Client: The target is a DUF982 domain-containing protein from the Rhizobium/Agrobacterium group.

Target sequence: MHPNEIPKPTEIEWQPVMVTFPDGRVHKICGPLEAFEVLSCEPEDKLYLNAKLCCRLAMERKMSADKARLAFIAATLERMLKVV

Starting minibinder: SEFYINFKDGSKEVLRKLLRRFRSEFERVIEEEEEEGEEDEEFEIVIYLIEEFIDEMEKVLKSQ

Modelled complex:
């Protein structure tokens, strides 16, 4: 852990989620902002809407980044379940 | 630890492994929240939705 690292007001980060989409593009999702942008480009299933809300709340510092990360991963797995 | 989801190499077996890792991450975050005494009524709804989805996914993958 880096003891001197202080998150900037506009930079909320979480442990990366690496997503390779069906078109082959690879996204390294390091925070709720990137996750929100990805979710906005996809079909809106139930967990996608929930994940977008959680990512917004995390950017507003109303929800922890780890909780929003879980919501994002869940939405991504929901999508994968529909195509396997 | 990083979480890696590859749609081009997706299969039911791969998804089962991802679900196990996700469940572990989910439980760790919940335990850490309880230890810190942080509770959020809005997140309780999120937790419920995620748990319901995990249970649903496991049922679908088991019927395989």
């Amino acid at each position: 852990m880096h003891p001197n690292e202080i998150p900037k007001p506009t930079e909320i980060e979480w442990q990366p989620v690496m997503v390779t989409f069906p078109d082959g593009r690879v996204h390294k999702i390091c925070g709720p902002l990137e996750a929100f942008e990805v979710l906005s480009c996809e079909p809106e299933d139930k967990l996608y809407l929930n994940a977008k809300l959680c990512c917004r709340l995390a950017m507003e510092r109303k929800m922890s980044a780890d909780k929003a990360r879980l919501a994002f991963i869940a939405a991504t797995l929901e999508r994968m379940l529909k195509v396997v | 630890s990083e979480f890696y989801i590859n749609f081009k190499d997706g299969s039911k077996e791969v998804l089962r492994k991802l679900l196990r890792r996700f469940r572990s991450e989910f439980e760790r975050v919940i335990e850490e929240e309880e230890e810190e005494g942080e509770e959020d009524e809005e997140f309780e709804i999120v937790i419920y939705l995620i748990e319901e989805f995990i249970d649903e996914m496991e049922k679908v993958l088991k019927s395989q």

Consultant: The structures and binding outcomes discussed here all come from computational prediction, and none is measured.

Client: As a first step, is E33V/F43Y a gain or a loss for binding?

Consultant: A large predicted loss, so the starting design stays. The binder's Glu33, on the first helix, forms a salt bridge with target Lys67, while Phe43, on the second, rests against target Met63 and Lys67. Valine gives up the charge and tyrosine adds a hydroxyl, but the variant has no reliable pose to show which matters.

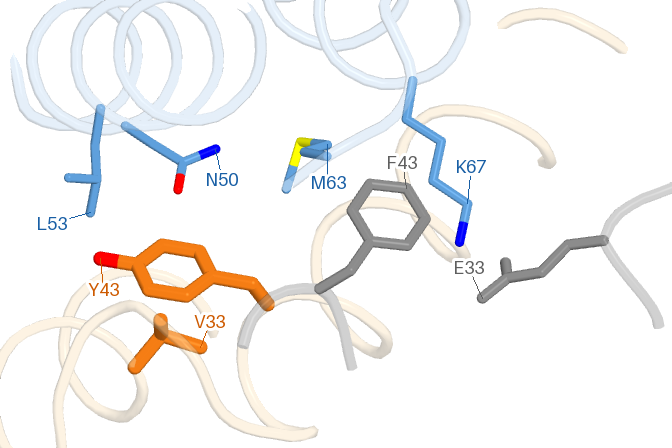
E33V/F43Y near target Asn50, Leu53, Met63 and Lys67, with old side chains gray, new ones orange and target residues blue. Only one of the repeated predictions is pictured each time, with dashes for its possible hydrogen bonds; the discussion ignores those that don't recur across predictions.

Client: Is E33H likely to strengthen binding?

Consultant: Yes, likely, and it becomes the best design so far. The binder's His33 still lies against target Lys67, with a hydrogen bond replacing the salt bridge, and binder Val29 now touches that lysine too. A polar partner apparently serves here without a negative charge.

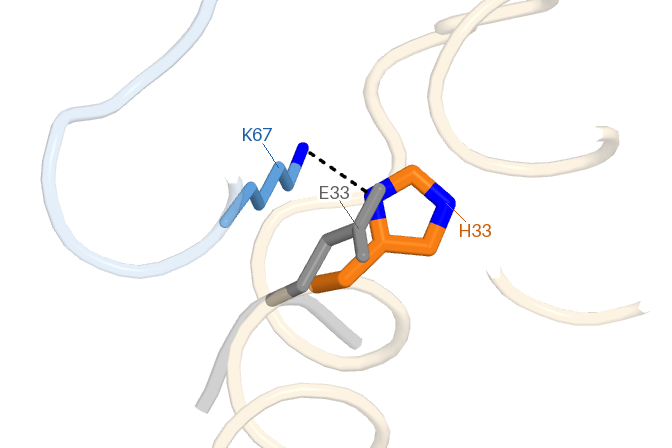
E33H beside target Lys67.

Client: Would N6D make the binder better?

Consultant: Probably not; it looks unchanged, and Asn6 stays. On the binder's strand, asparagine and aspartate both lean on target Thr20. Their similar shapes may be all this contact requires.

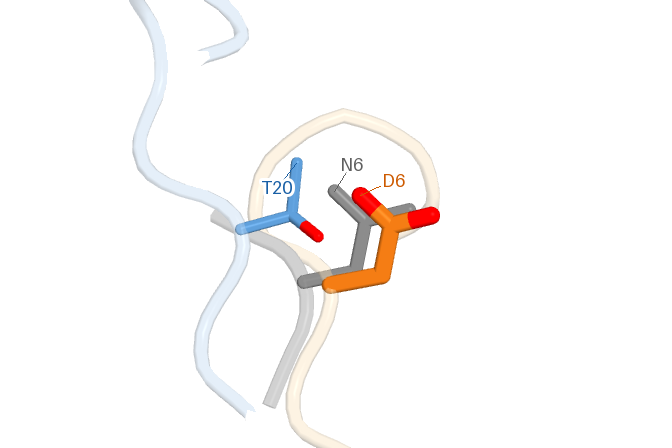
N6D beside target Thr20.

Client: Does E32Y/E42K weaken or strengthen the grip?

Consultant: It weakens it greatly in the prediction, and is dropped. The binder's Glu32, on the first helix, sits near the like charge of target Asp66, and its Glu42, on the second, touches target Leu57. Neither replacement keeps a steady contact, and the binder docks differently. Any relief of repulsion is evidently not enough, though neither mutation can be blamed alone.

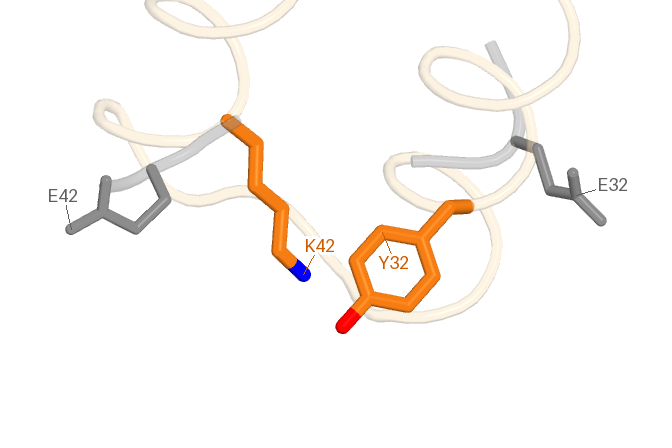
E32Y/E42K, with the old binder laid onto the new pose and no target residue close enough to draw.

Client: Is R28Y a gain or a loss, in your view?

Consultant: Seemingly neither, so Arg28 remains. In the best design so far, this arginine on the binder's first helix forms a salt bridge with target Asp66, whereas tyrosine finds no lasting partner. Either the bridge is dispensable or new contacts compensate, such as binder Leu61 against target Leu81.

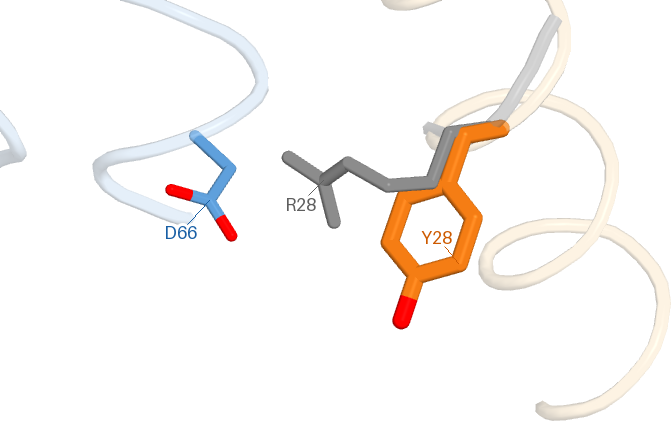
R28Y beside target Asp66.

Client: Is E38P likely to strengthen binding?

Consultant: No, it is probably neutral, and is not kept. Position 38 lies in the loop between the binder's helices, where neither residue steadily touches the target. The loop seems to tolerate proline's rigidity without benefiting.

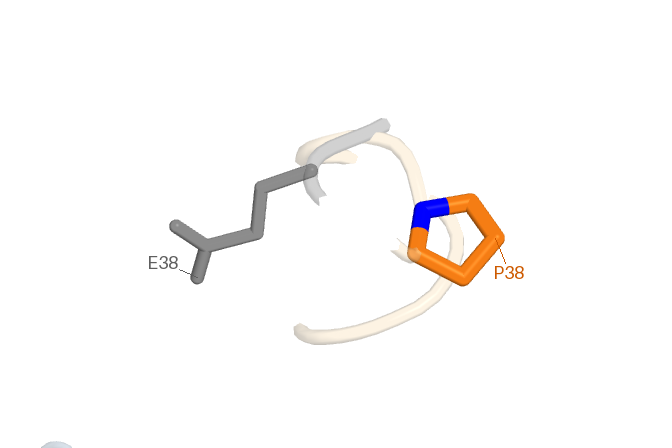
E38P, with the old binder laid onto the new pose and no target residue within drawing range.

Client: Would F22V/I50V make the binder better?

Consultant: Probably not; it looks far worse, and both are discarded. Phe22, on the binder's first helix, covers a hydrophobic patch of target Leu70, Ile73, Ala74 and Leu77. Valine only grazes three of these. On the second helix, Val50 keeps the contacts of Ile50 with target Leu70 and Ala74. Losing the ring is therefore the likelier cause, though it is not tested alone.

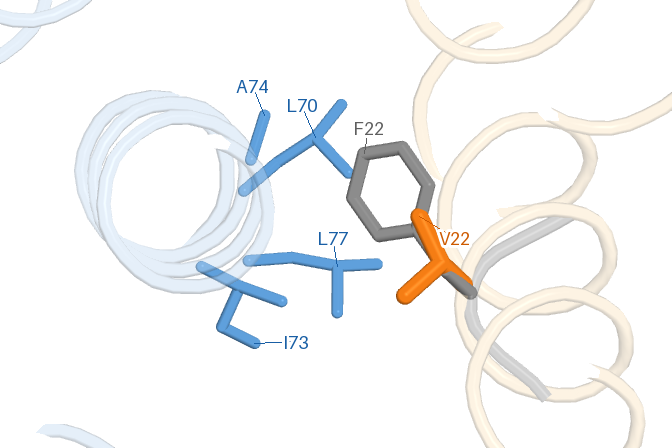
F22V facing target Leu70, Ile73, Ala74 and Leu77.

Client: Does F7R/E42Q weaken or strengthen the grip?

Consultant: It is predicted to strengthen it, giving a new best design so far. In the loop after the binder's strand, Arg7 keeps most of the packing of Phe7, including target Phe21, Pro22 and Thr76, and its backbone hydrogen bond to target Thr20. It adds a salt bridge with the target's Glu42, despite the like charge of target Arg79 nearby. Arginine's long stem and charged tip plausibly suit this mixed site.

The binder's own position 42 previously touched only target Leu57. As glutamine it also reaches target Leu53 and Met63 and hydrogen-bonds to target Asn50. Either mutation could account for the gain.

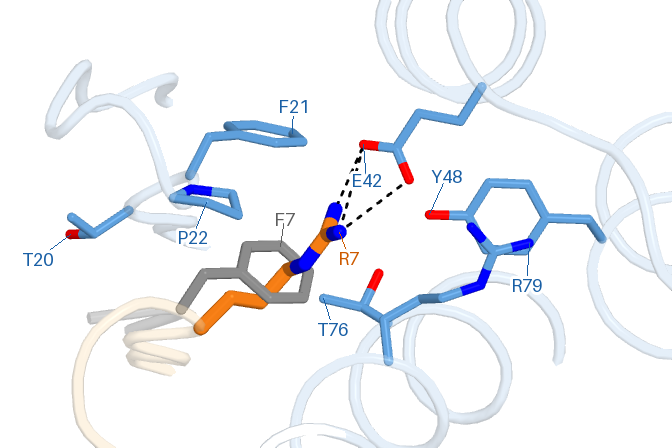
F7R among target Thr20, Phe21, Pro22, Glu42, Tyr48, Thr76 and Arg79.

Client: Is R28K a gain or a loss?

Consultant: Seemingly a loss, so arginine stays. The binder's Lys28 keeps the positive charge but loses the salt bridge to target Asp66, and binder Glu25 slips off target Leu70. Tyrosine lost those same contacts without a predicted penalty, so they do not fully explain this result.

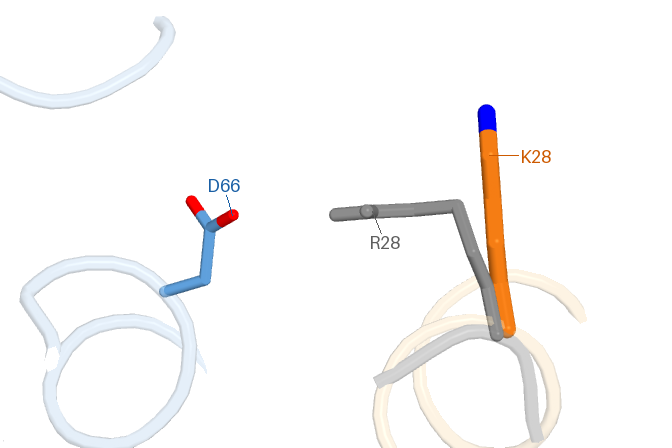
R28K beside target Asp66.

Client: Is V46T/F53L likely to strengthen binding?

Consultant: Yes, likely, and both join the best design so far. They lie on the binder's second helix. Val46 only brushes the target, whereas Thr46 hydrogen-bonds to target Asn50 and sits against target Ala71. Leu53 retains the contacts of Phe53 with target Leu47, Ala74 and Glu78, but loses Leu77. A hydroxyl on a valine-sized side chain offers an appealing explanation, although the leucine may contribute too.

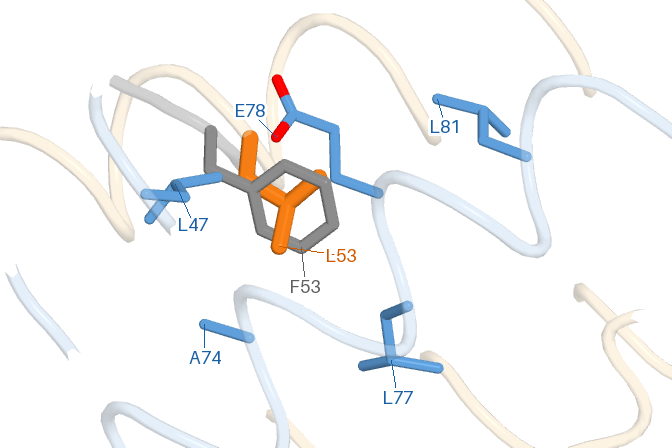
F53L facing target Leu47, Ala74, Leu77, Glu78 and Leu81.

Client: Would K8S/F43V make the binder better?

Consultant: Probably not; it looks worse, and is set aside. Lys8, in the binder's loop, rests on target Pro22, which serine scarcely reaches. Binder Phe43 now spans target Lys67 and Leu70, while valine keeps only Lys67. Both side chains shrink, and thinner packing at either site could be responsible.

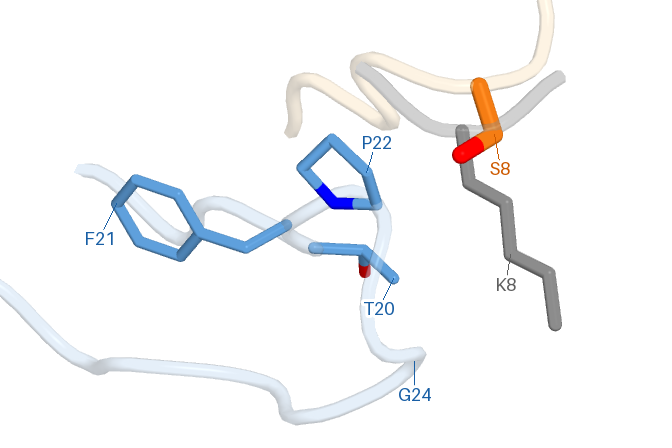
K8S near target Thr20, Phe21, Pro22 and Gly24.

Client: Does R7F/K8L weaken or strengthen the grip?

Consultant: It weakens it, by prediction, so Arg7 and Lys8 remain. The binder's restored Phe7 touches more of the target, including Met80 and Val83, and Leu8 adds target Thr20 alongside Pro22. However, the salt bridge to target Glu42 disappears, as does a hydrogen bond Arg7 makes to target Tyr48 in the best design so far. Together with the F7R/E42Q step, this suggests those polar bonds outweigh extra packing, but Leu8 clouds the comparison.

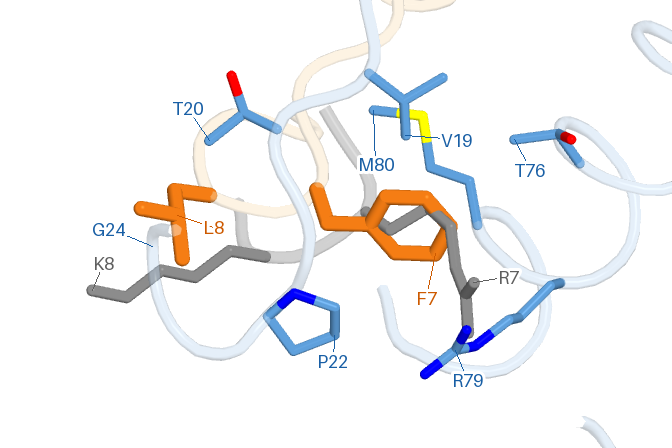
R7F/K8L near target Val19, Thr20, Pro22, Gly24, Thr76, Arg79 and Met80.

Client: Is S1L a gain or a loss?

Consultant: Seemingly a wash, and serine stays. At the binder's tip, Ser1 makes backbone hydrogen bonds to target Gln15 and Arg69, and leucine keeps only the latter. With the backbone providing the contact, the side chain may matter little.

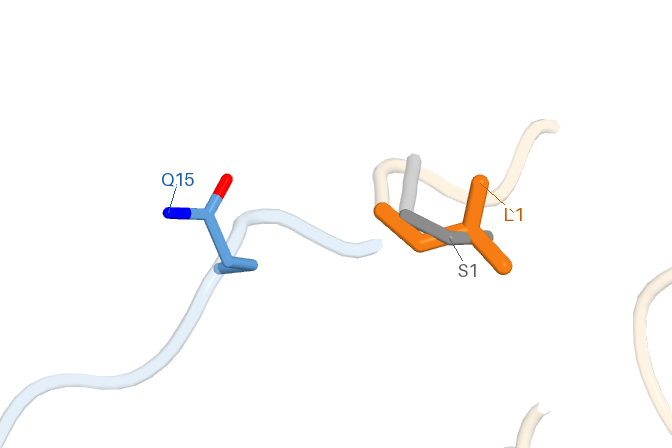
S1L beside target Gln15.

Client: Is V29R/T46Y likely to strengthen binding?

Consultant: No, it probably weakens it severely, and is dropped. The binder's Val29 nestles against target Asp66, Lys67 and Leu70, and its Thr46 bonds to target Asn50 beside Ala71. Both replacements are much larger and might crowd these sites, but no trustworthy pose emerges to confirm that.

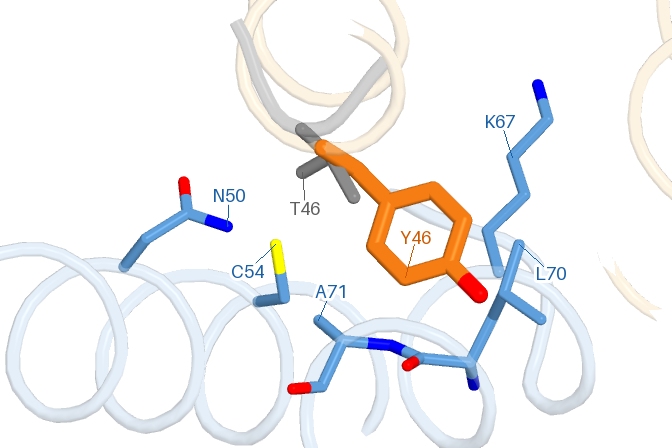
T46Y, with the variant laid onto the earlier pose, near target Asn50, Cys54, Lys67, Leu70 and Ala71.

Client: Would F3I/F43Y make the binder better?

Consultant: Probably not; it looks worse, so both phenylalanines stay. On the binder's strand, Ile3 keeps the backbone pairing with target Met18 and adds one with Pro16, but loses the packing of Phe3 on target Ile73. Binder Tyr43 keeps target Lys67 and loses Leu70, while binder Asp40 loses its salt bridge to Lys67. Every variant replacing Phe43 so far fares worse, though always with a second mutation present.

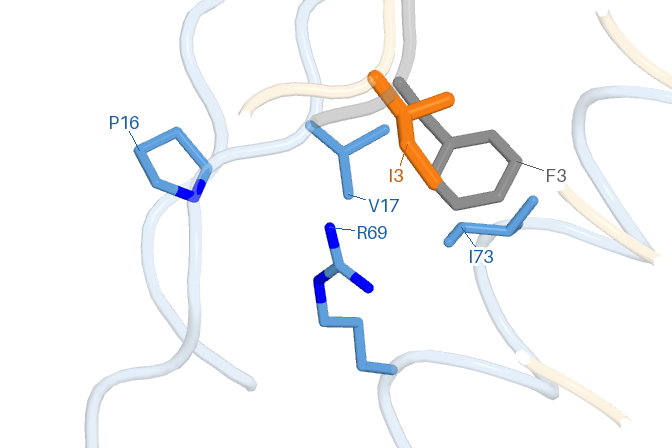
F3I near target Pro16, Val17, Arg69 and Ile73.

Client: Does D40S/M57L weaken or strengthen the grip?

Consultant: The modelled grip weakens sharply, and neither is kept. Asp40, in the loop between the binder's helices, forms a salt bridge with target Lys67, whereas serine merely skims target Met63. On the second helix, Leu57 touches target Leu81 just as Met57 does. The lost charge pair is a natural suspect, but binder Val14 and Leu15 also lose target Met80 and Val84, so the branched leucine may disturb packing at that end.

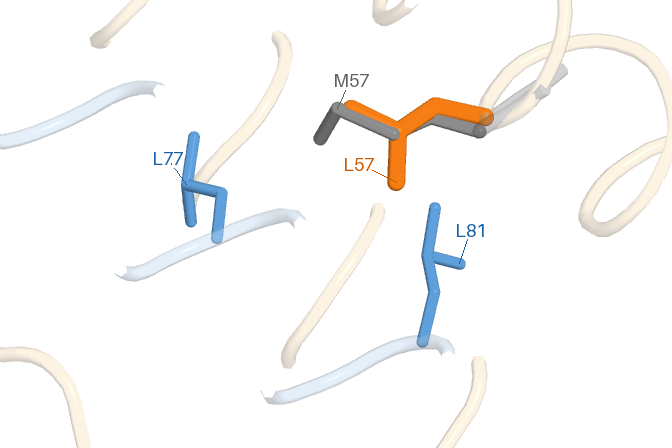
M57L beside target Leu77 and Leu81.

Client: Is F3R/R28K a gain or a loss?

Consultant: Seemingly a loss, and it is not carried forward. The binder's Arg3 leaves target Ile73 for Met18 and Val26. Binder Tyr4 takes over the Ile73 contact and the backbone bond to Met18, suggesting that the strand slips to keep a ring on the hydrophobic surface. Binder Lys28 again misses target Asp66. Since R28K is already unfavorable alone, the effect of F3R is uncertain.

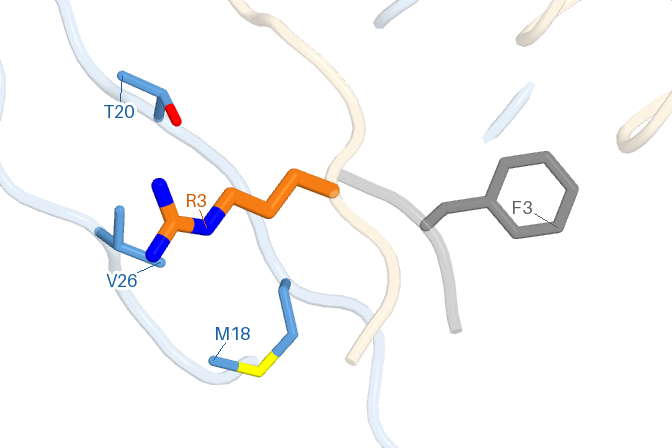
F3R near target Met18, Thr20 and Val26, with the old binder laid onto the new pose.

Client: Is I50Y likely to strengthen binding?

Consultant: No, it probably weakens it greatly, so Ile50 stays. This isoleucine on the binder's second helix fits against target Leu70 and Ala74, while tyrosine touches Lys67 instead. The whole binder shifts, and its Arg7 loses the backbone bond to target Thr20. The ring is presumably too bulky for the space.

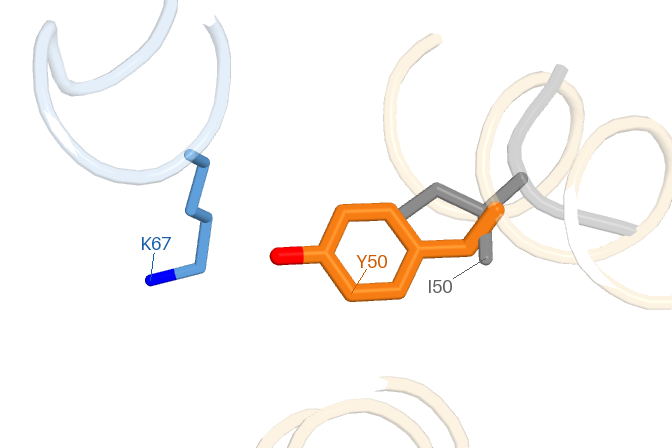
I50Y beside target Lys67, with the old binder laid onto the new pose.

Client: Which design comes out best overall?

Consultant: The one carrying F7R/E33H/E42Q/V46T/F53L. It is predicted to bind far better than the start, with a confidently modelled interface.

Final sequence: SEFYINRKDGSKEVLRKLLRRFRSEFERVIEEHEEEGEEDEQFEITIYLIEELIDEMEKVLKSQ

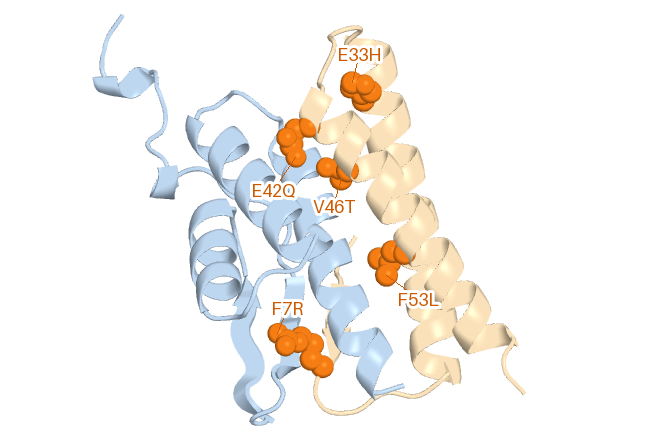
The final complex, with the target pale blue, the binder pale orange and side chains that differ from the start as orange spheres.

Client: What does this target want from a binder?

Consultant: The predictions favor a strand whose backbone pairs with target Met18 and Thr20, beside helices covering the hydrophobic face from target Leu70 to Leu81. That face appears to suit phenylalanine at binder positions 3, 22 and 43, and aliphatic side chains at 29, 50 and 53.

Around it, they favor well-placed polar groups: binder Arg7 reaching target Glu42 and Tyr48, binder Gln42 and Thr46 bonding to target Asn50, and binder His33 and Asp40 meeting target Lys67. Of these, only His33 is supported by a mutation made alone. Binder positions 1, 6 and 38 tolerate the substitutions tried.

The clearest things to avoid are tyrosine at binder position 50 and lysine at 28. Paired mutations also argue, less directly, against shrinking Phe22, replacing Phe43, enlarging Val29 and Thr46, or changing Asp40 and Met57 together.